The target is a DUF1488 domain-containing protein from Burkholderiales.

Target sequence: MSTEAFFHDDSGTVRFWVQLDQGHIGAMVRKETLHYRFHPQGVNDDPLATYRDHAAEIDSAVRRRVAAGSAEPILLRDGDIAPRPGAGTGR

Starting antibody Fv, numbered sequentially along each chain: VH: EVQLVQSGAEVKKPGSSVKVSCKASGYTFSYYSLSWVRQAPGQGLEWMGVIMTFLGRTNYAQKFQGRVTITADESTSTAYMELSSLRSEDTAVYYCARPGNLFGTHFAYWGQGTLVTVSS VL: NFMLTQPHSVSESPGKTVTISCTRSSGNIGDEFVQWYQQRPGSAPTTVIYENNLRPSGVPDRFSGSIDSSSNSASLTISGLKTEDEADYYCQSSDTILGIYVFGGGTKLTVL

Every structure here is computed rather than measured, and every verdict on binding is a prediction drawn from a modeled interface.

We begin with two swaps, heavy-chain M52Y in CDR-H2 and light-chain G30E in CDR-L1, and the pair is predicted to bind far worse. In the starting design, heavy-chain Met52 rests against the target's Ile25, Ala71 and Glu72, while the backbone of light-chain Gly30 hydrogen-bonds to target Arg30. The variant yields no reliable model of the complex, so we cannot say whether the bulky ring, the loss of glycine's flexibility or both are responsible. The start remains our best design so far, the incumbent.

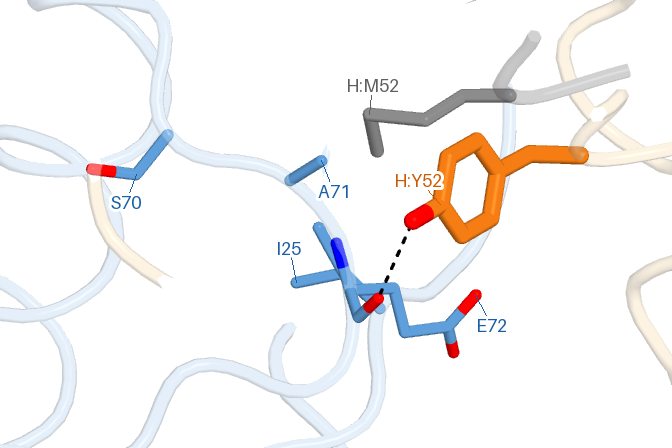
Heavy-chain M52Y beside Ile25, Ser70, Ala71 and Glu72, with the old side chain in gray, the new one in orange and these target residues in blue. Only one of the repeated predictions is pictured each time, with dashes for its possible hydrogen bonds; the discussion ignores those that don't recur across predictions.

Round two combines light-chain D31Y in CDR-L1 with light-chain L54G in CDR-L2, and the predicted effect is negative. Tyr31 keeps the backbone hydrogen bond that Asp31 makes to target Arg30. Glycine, however, has no side chain to replace the packing of Leu54 against target Asp10, and some CDR-H2 packing disappears too. The missing leucine is the likelier cause, though this round cannot separate the swaps. Neither is kept.

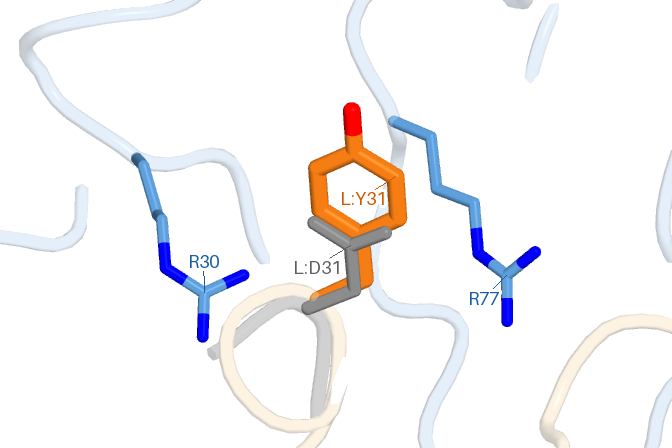
Light-chain D31Y, shown with target Arg30 and Arg77.

Next come heavy-chain Y31S in CDR-H1 and heavy-chain T105F in CDR-H3, which together give a predicted gain. Ser31 gives up the tyrosine's contact with target Met1. Where Thr105 reaches only target Pro73, Phe105 spreads across Met28, Pro73 and Leu75, a nonpolar patch well suited to an aromatic ring. Meanwhile light-chain Phe33 leaves Met28, and light-chain Tyr101 loses its hydrogen bond to the backbone of target Glu72. Better coverage of the patch plausibly explains the gain, but neither swap is tested alone. Both enter the incumbent.

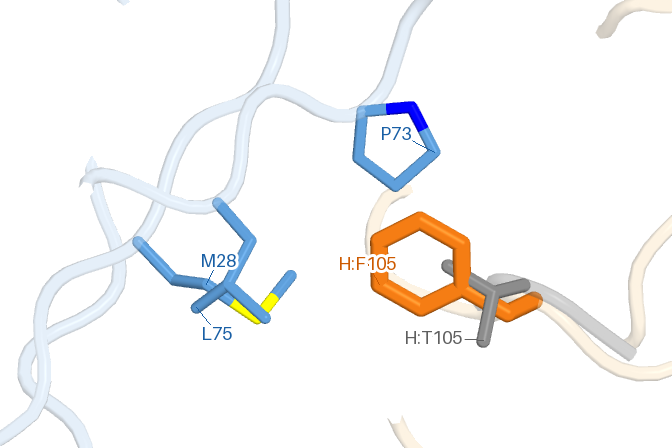
Heavy-chain T105F, shown with target Met28, Pro73 and Leu75.

In round four, heavy-chain R57L in CDR-H2 is predicted to bind worse. Arg57 hydrogen-bonds to the target backbone at Val66 and Ser70 and lies against Gly69, where a helix gives way to a loop. Leucine is shorter, has no side-chain donors, and makes no lasting contact. This site seems to need arginine's reach and polar tip, so the arginine stays.

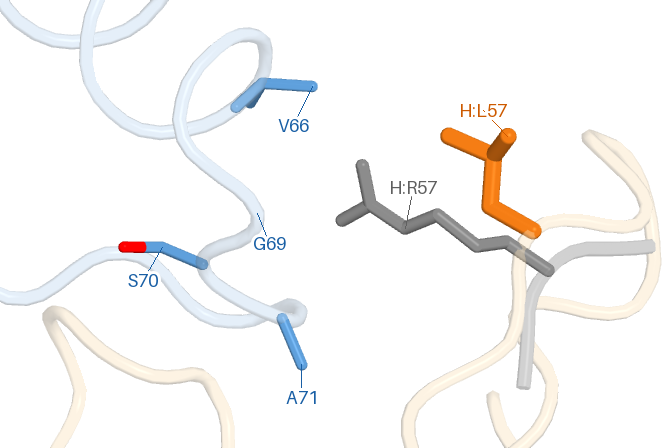
Heavy-chain R57L near target Val66, Gly69, Ser70 and Ala71.

Light-chain E51I, in CDR-L2, brings a large predicted loss. Glu51 forms a salt bridge with Arg15 on a target strand, which a nonpolar isoleucine cannot do. Leaving that arginine without its partner is a reasonable explanation, although the variant's modeled complex is too uncertain to inspect. We keep the incumbent.

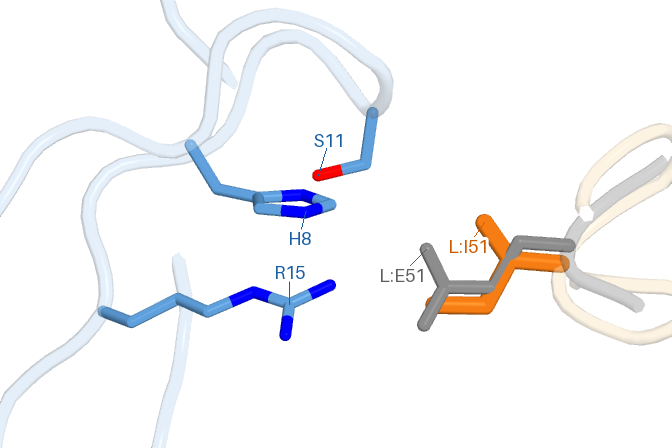
Light-chain E51I alongside target His8, Ser11 and Arg15.

Round six moves to CDR-L3 with light-chain I97D, and the predicted effect is negative. Ile97 leans on target Arg65 and hydrogen-bonds through its backbone to target Ser70. Asp97 trades these for salt bridges to target Arg65 and Arg77, while light-chain Glu32 loses its own bridge to Arg77. The new acid may partly just displace an existing partner, at the price of packing and a backbone bond. It is dropped.

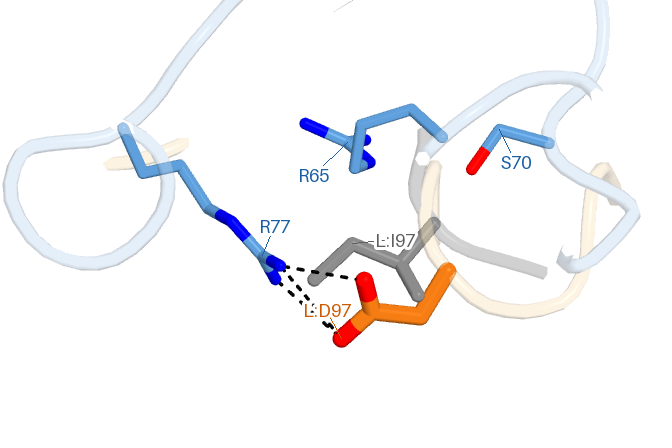
Light-chain I97D with target Arg65, Ser70 and Arg77.

Back in CDR-H3, heavy-chain G104S is predicted to bind better. Glycine and serine both merely graze target Pro73, and neighboring heavy-chain Leu102 actually loosens its contact with target Trp17, so the contacts do not explain the result. Serine might restrict a flexible loop, but that is conjecture. Ser104 joins the incumbent.

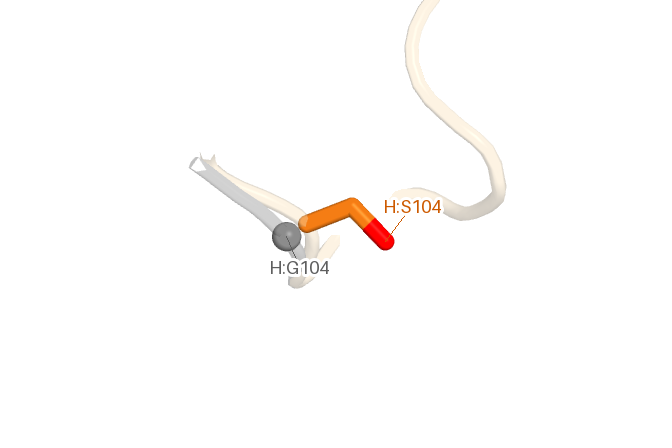
Heavy-chain G104S, with no target residue near enough to be drawn.

Round eight tries light-chain L98S in CDR-L3, and predicted binding is essentially unchanged. Either side chain only brushes target Gly69, and a new contact between heavy-chain Ser33 and target Glu72 brings no evident benefit. Position 98 appears to contribute little, and the incumbent keeps its leucine.

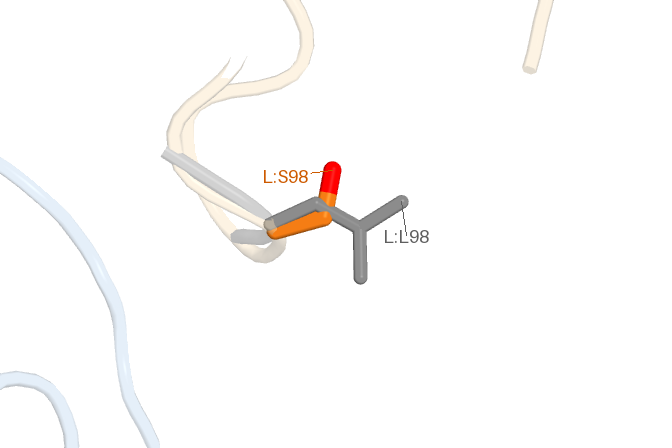
Light-chain L98S, with no target residue within drawing range.

Light-chain D31Y now returns on its own, and the predicted effect is neutral. In this incumbent, Asp31 sits at the fringe of target Arg30, Leu75 and Arg77, whereas Tyr31 hydrogen-bonds to Arg30 through its backbone, which needs no particular side chain. That points toward light-chain L54G as the trouble in round two, although the background has since changed. The tyrosine is not carried forward.

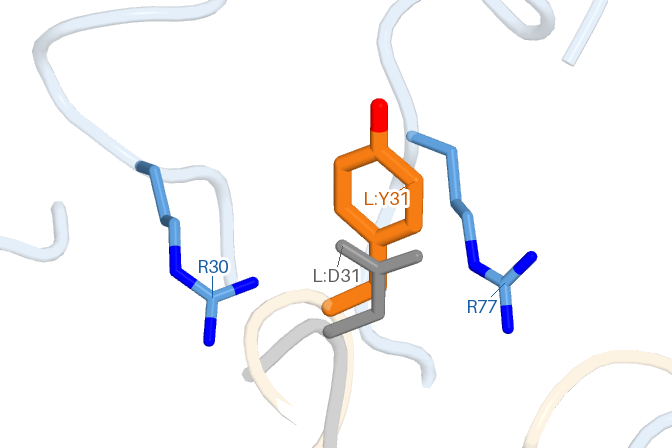
Light-chain D31Y beside target Arg30 and Arg77.

Round ten changes adjacent CDR-H3 residues, heavy-chain L102M and F103V, for a predicted loss. Met102 settles against target Trp17 and Gly26, which the leucine only skims. But Phe103 covers a broad stretch of target strands, touching Phe6, Arg15, Phe16, Trp17, Gly26, Ala27 and Met28, and Val103 retains only Phe6. CDR-H2 also loses packing, while the light chain gains some. Valine is probably too small for this surface, though the paired swap leaves that an inference. Both are set aside.

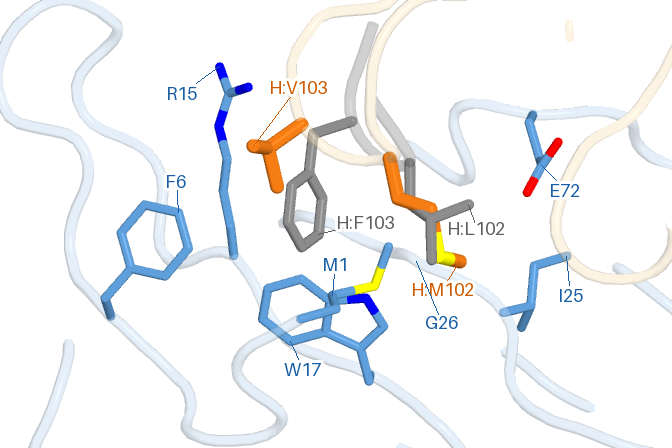
Heavy-chain F103V and L102M among target residues including Phe6, Arg15, Trp17 and Gly26.

With light-chain E51Y, the design is predicted to bind worse. The tyrosine lies against target His8, Ser11, Arg15 and Met28 and hydrogen-bonds to Arg15, but the glutamate's salt bridge is gone, and heavy-chain Phe103 loses touch with target Phe16. Taken with the isoleucine result, this suggests that added packing does not replace a charged partner for Arg15. Glu51 stays.

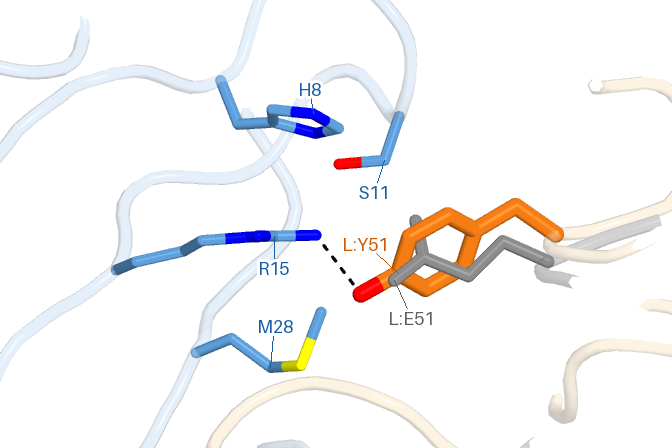
Light-chain E51Y with target His8, Ser11, Arg15 and Met28.

Round twelve pairs heavy-chain F105P with light-chain T96D in CDR-L3, and the predicted effect is negative. Pro105 keeps target Pro73 but loses Met28. Thr96 hydrogen-bonds to target Arg65, Ser70 and Arg77; Asp96 keeps the Ser70 bond, forms salt bridges with both arginines, and adds bonds to the target backbone at Ala71 and Leu75. Losing the ring, constraining CDR-H3 with proline or stripping water from the new charge could each outweigh that richer network. The incumbent stands.

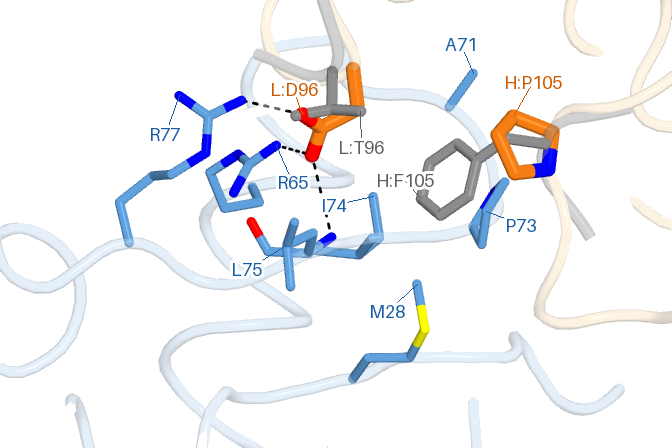
Light-chain T96D and heavy-chain F105P among target residues including Met28, Arg65, Pro73 and Arg77.

Light-chain E51D, together with light-chain G99T in CDR-L3, gives a predicted loss. Asp51 still bridges to target Arg15, and Thr99 adds packing and a hydrogen bond to the backbone of target Ala71, which the glycine scarcely reaches. The contacts offer no clear explanation. The shorter acid may bridge with poorer geometry, or threonine may strain its loop. We keep neither.

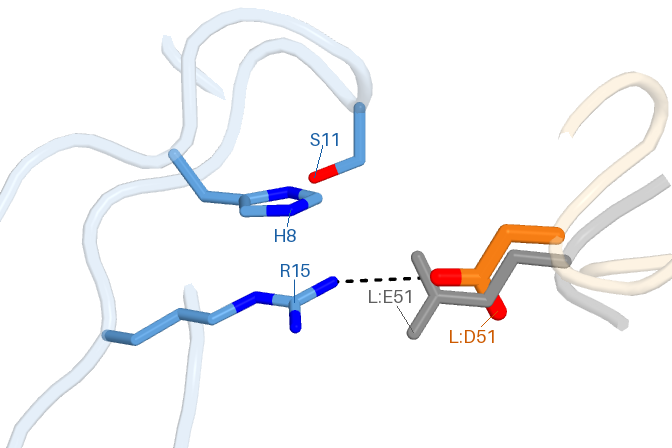
Light-chain E51D near target His8, Ser11 and Arg15.

In round fourteen, light-chain L54V is predicted to bind worse. Leu54 reaches Asp10 on a target helix, and the shorter valine hardly does. Elsewhere, light-chain Thr96 shifts a hydrogen bond from target Arg77 to Arg65. Both valine and the earlier glycine fit the idea that side-chain length matters here, and the leucine remains.

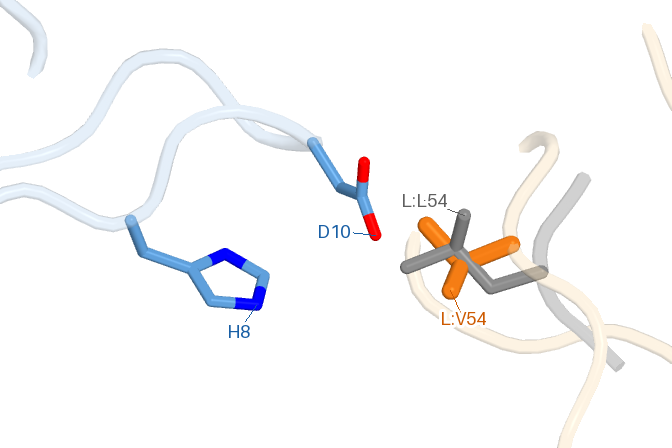
Light-chain L54V beside target His8 and Asp10.

Heavy-chain M52I leaves predicted binding about where it is. Met52 touches target Ala71 and Glu72, while Ile52 keeps only Ala71. Nearby heavy-chain Phe54 picks up target His24, and light-chain Thr96 loses its bond to target Arg77. The position apparently tolerates another aliphatic residue of similar size, but the incumbent retains methionine.

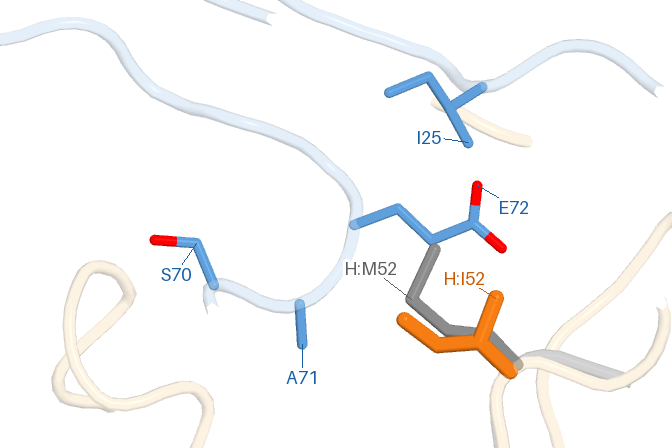
Heavy-chain M52I with target Ile25, Ser70, Ala71 and Glu72.

Round sixteen brings heavy-chain L102R in CDR-H3, and the predicted effect is positive. Leu102 makes only glancing contact with the target. Arg102 lies along target Trp17 and Glu72, forms a salt bridge with Glu72, and hydrogen-bonds to the backbone of target His24. Its long stem and charged tip seem to suit this mixed aromatic and acidic site, even though heavy-chain Phe54 loses contact with target Gln22 and Gly23. Arg102 enters the incumbent.

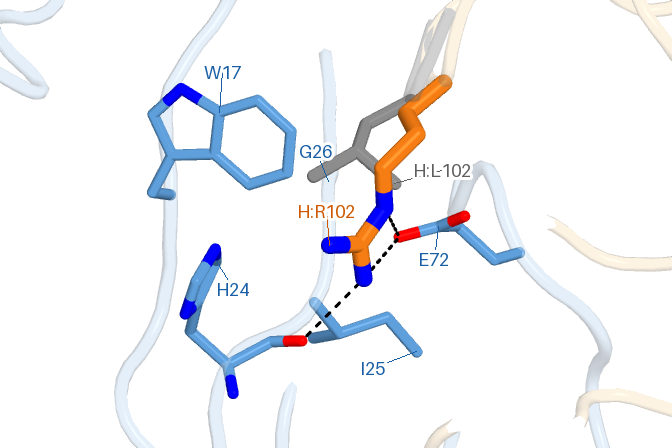
Heavy-chain L102R among target Trp17, His24, Ile25, Gly26 and Glu72.

Light-chain T96V and I97T, made together in CDR-L3, produce no clear predicted change. The backbone hydrogen bonds to target Arg65 and Ser70 all survive. Val96 adds packing against Arg65, and Thr97 hydrogen-bonds to target Arg77 where the isoleucine rests against it. This stretch may depend largely on its backbone, accepting either arrangement of neutral, branched side chains. The incumbent is unchanged.

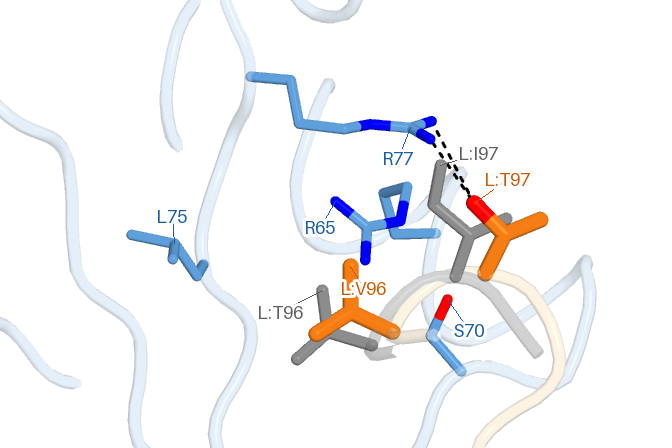
Light-chain T96V and I97T with target Arg65, Ser70, Leu75 and Arg77.

In round eighteen, light-chain G99K is predicted to bind about as well as the incumbent. Where glycine makes little contact, lysine lies against target Gly69 and Ser70, and light-chain Asp95 gains a salt bridge to target Arg77. However, heavy-chain Arg57 loses its hold on Gly69 and Ser70, and light-chain Ile97 loses its bond to Ser70. The changes appear to cancel, and the swap is not kept.

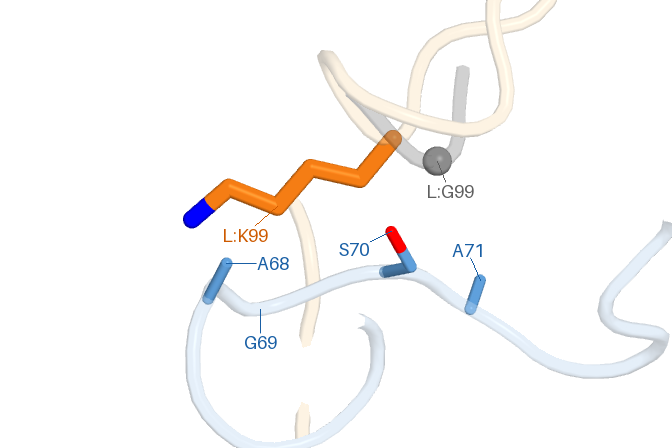
Light-chain G99K beside target Ala68, Gly69, Ser70 and Ala71.

The best design overall is therefore the one from round sixteen, carrying heavy-chain Y31S, L102R, G104S and T105F with the starting light chain. It is predicted to bind far better than the start, and its interface is modeled with confidence.

Final design: VH: EVQLVQSGAEVKKPGSSVKVSCKASGYTFSSYSLSWVRQAPGQGLEWMGVIMTFLGRTNYAQKFQGRVTITADESTSTAYMELSSLRSEDTAVYYCARPGNRFSFHFAYWGQGTLVTVSS VL: NFMLTQPHSVSESPGKTVTISCTRSSGNIGDEFVQWYQQRPGSAPTTVIYENNLRPSGVPDRFSGSIDSSSNSASLTISGLKTEDEADYYCQSSDTILGIYVFGGGTKLTVL

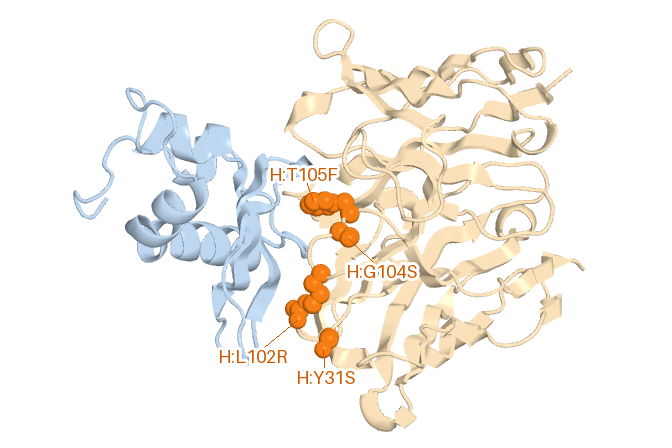
The whole final complex, with the target in pale blue, the binder in pale orange and the side chains that differ from the start as orange spheres.

So what does this target want? In CDR-H3, the predictions favor phenylalanine at heavy-chain 103, over the target strands around Trp17, and at heavy-chain 105, over target Met28, Pro73 and Leu75, though the evidence for each comes from paired swaps. Single swaps support arginine at heavy-chain 102, facing target Glu72, and serine at heavy-chain 104, for reasons the contacts leave open.

Around that center, the predictions favor side chains with reach: heavy-chain Arg57 to bond with the target backbone, light-chain Glu51 to pair with target Arg15, and light-chain Leu54 to meet target Asp10. Heavy-chain 52 accepts methionine or isoleucine, and light-chain 96 and 97 accept neutral, branched residues that preserve their backbone bonds. Light-chain 31, 98 and 99 each tolerate the swap tried there alone.

The predictions argue against shrinking the CDR-H3 rings, shortening light-chain Leu54, replacing heavy-chain Arg57 or light-chain Glu51, and combining heavy-chain M52Y with light-chain G30E. They also give no support to adding acids at light-chain 96 or 97 just because target arginines lie nearby: both designs that do so gain salt bridges, give up packing, and are predicted to bind worse.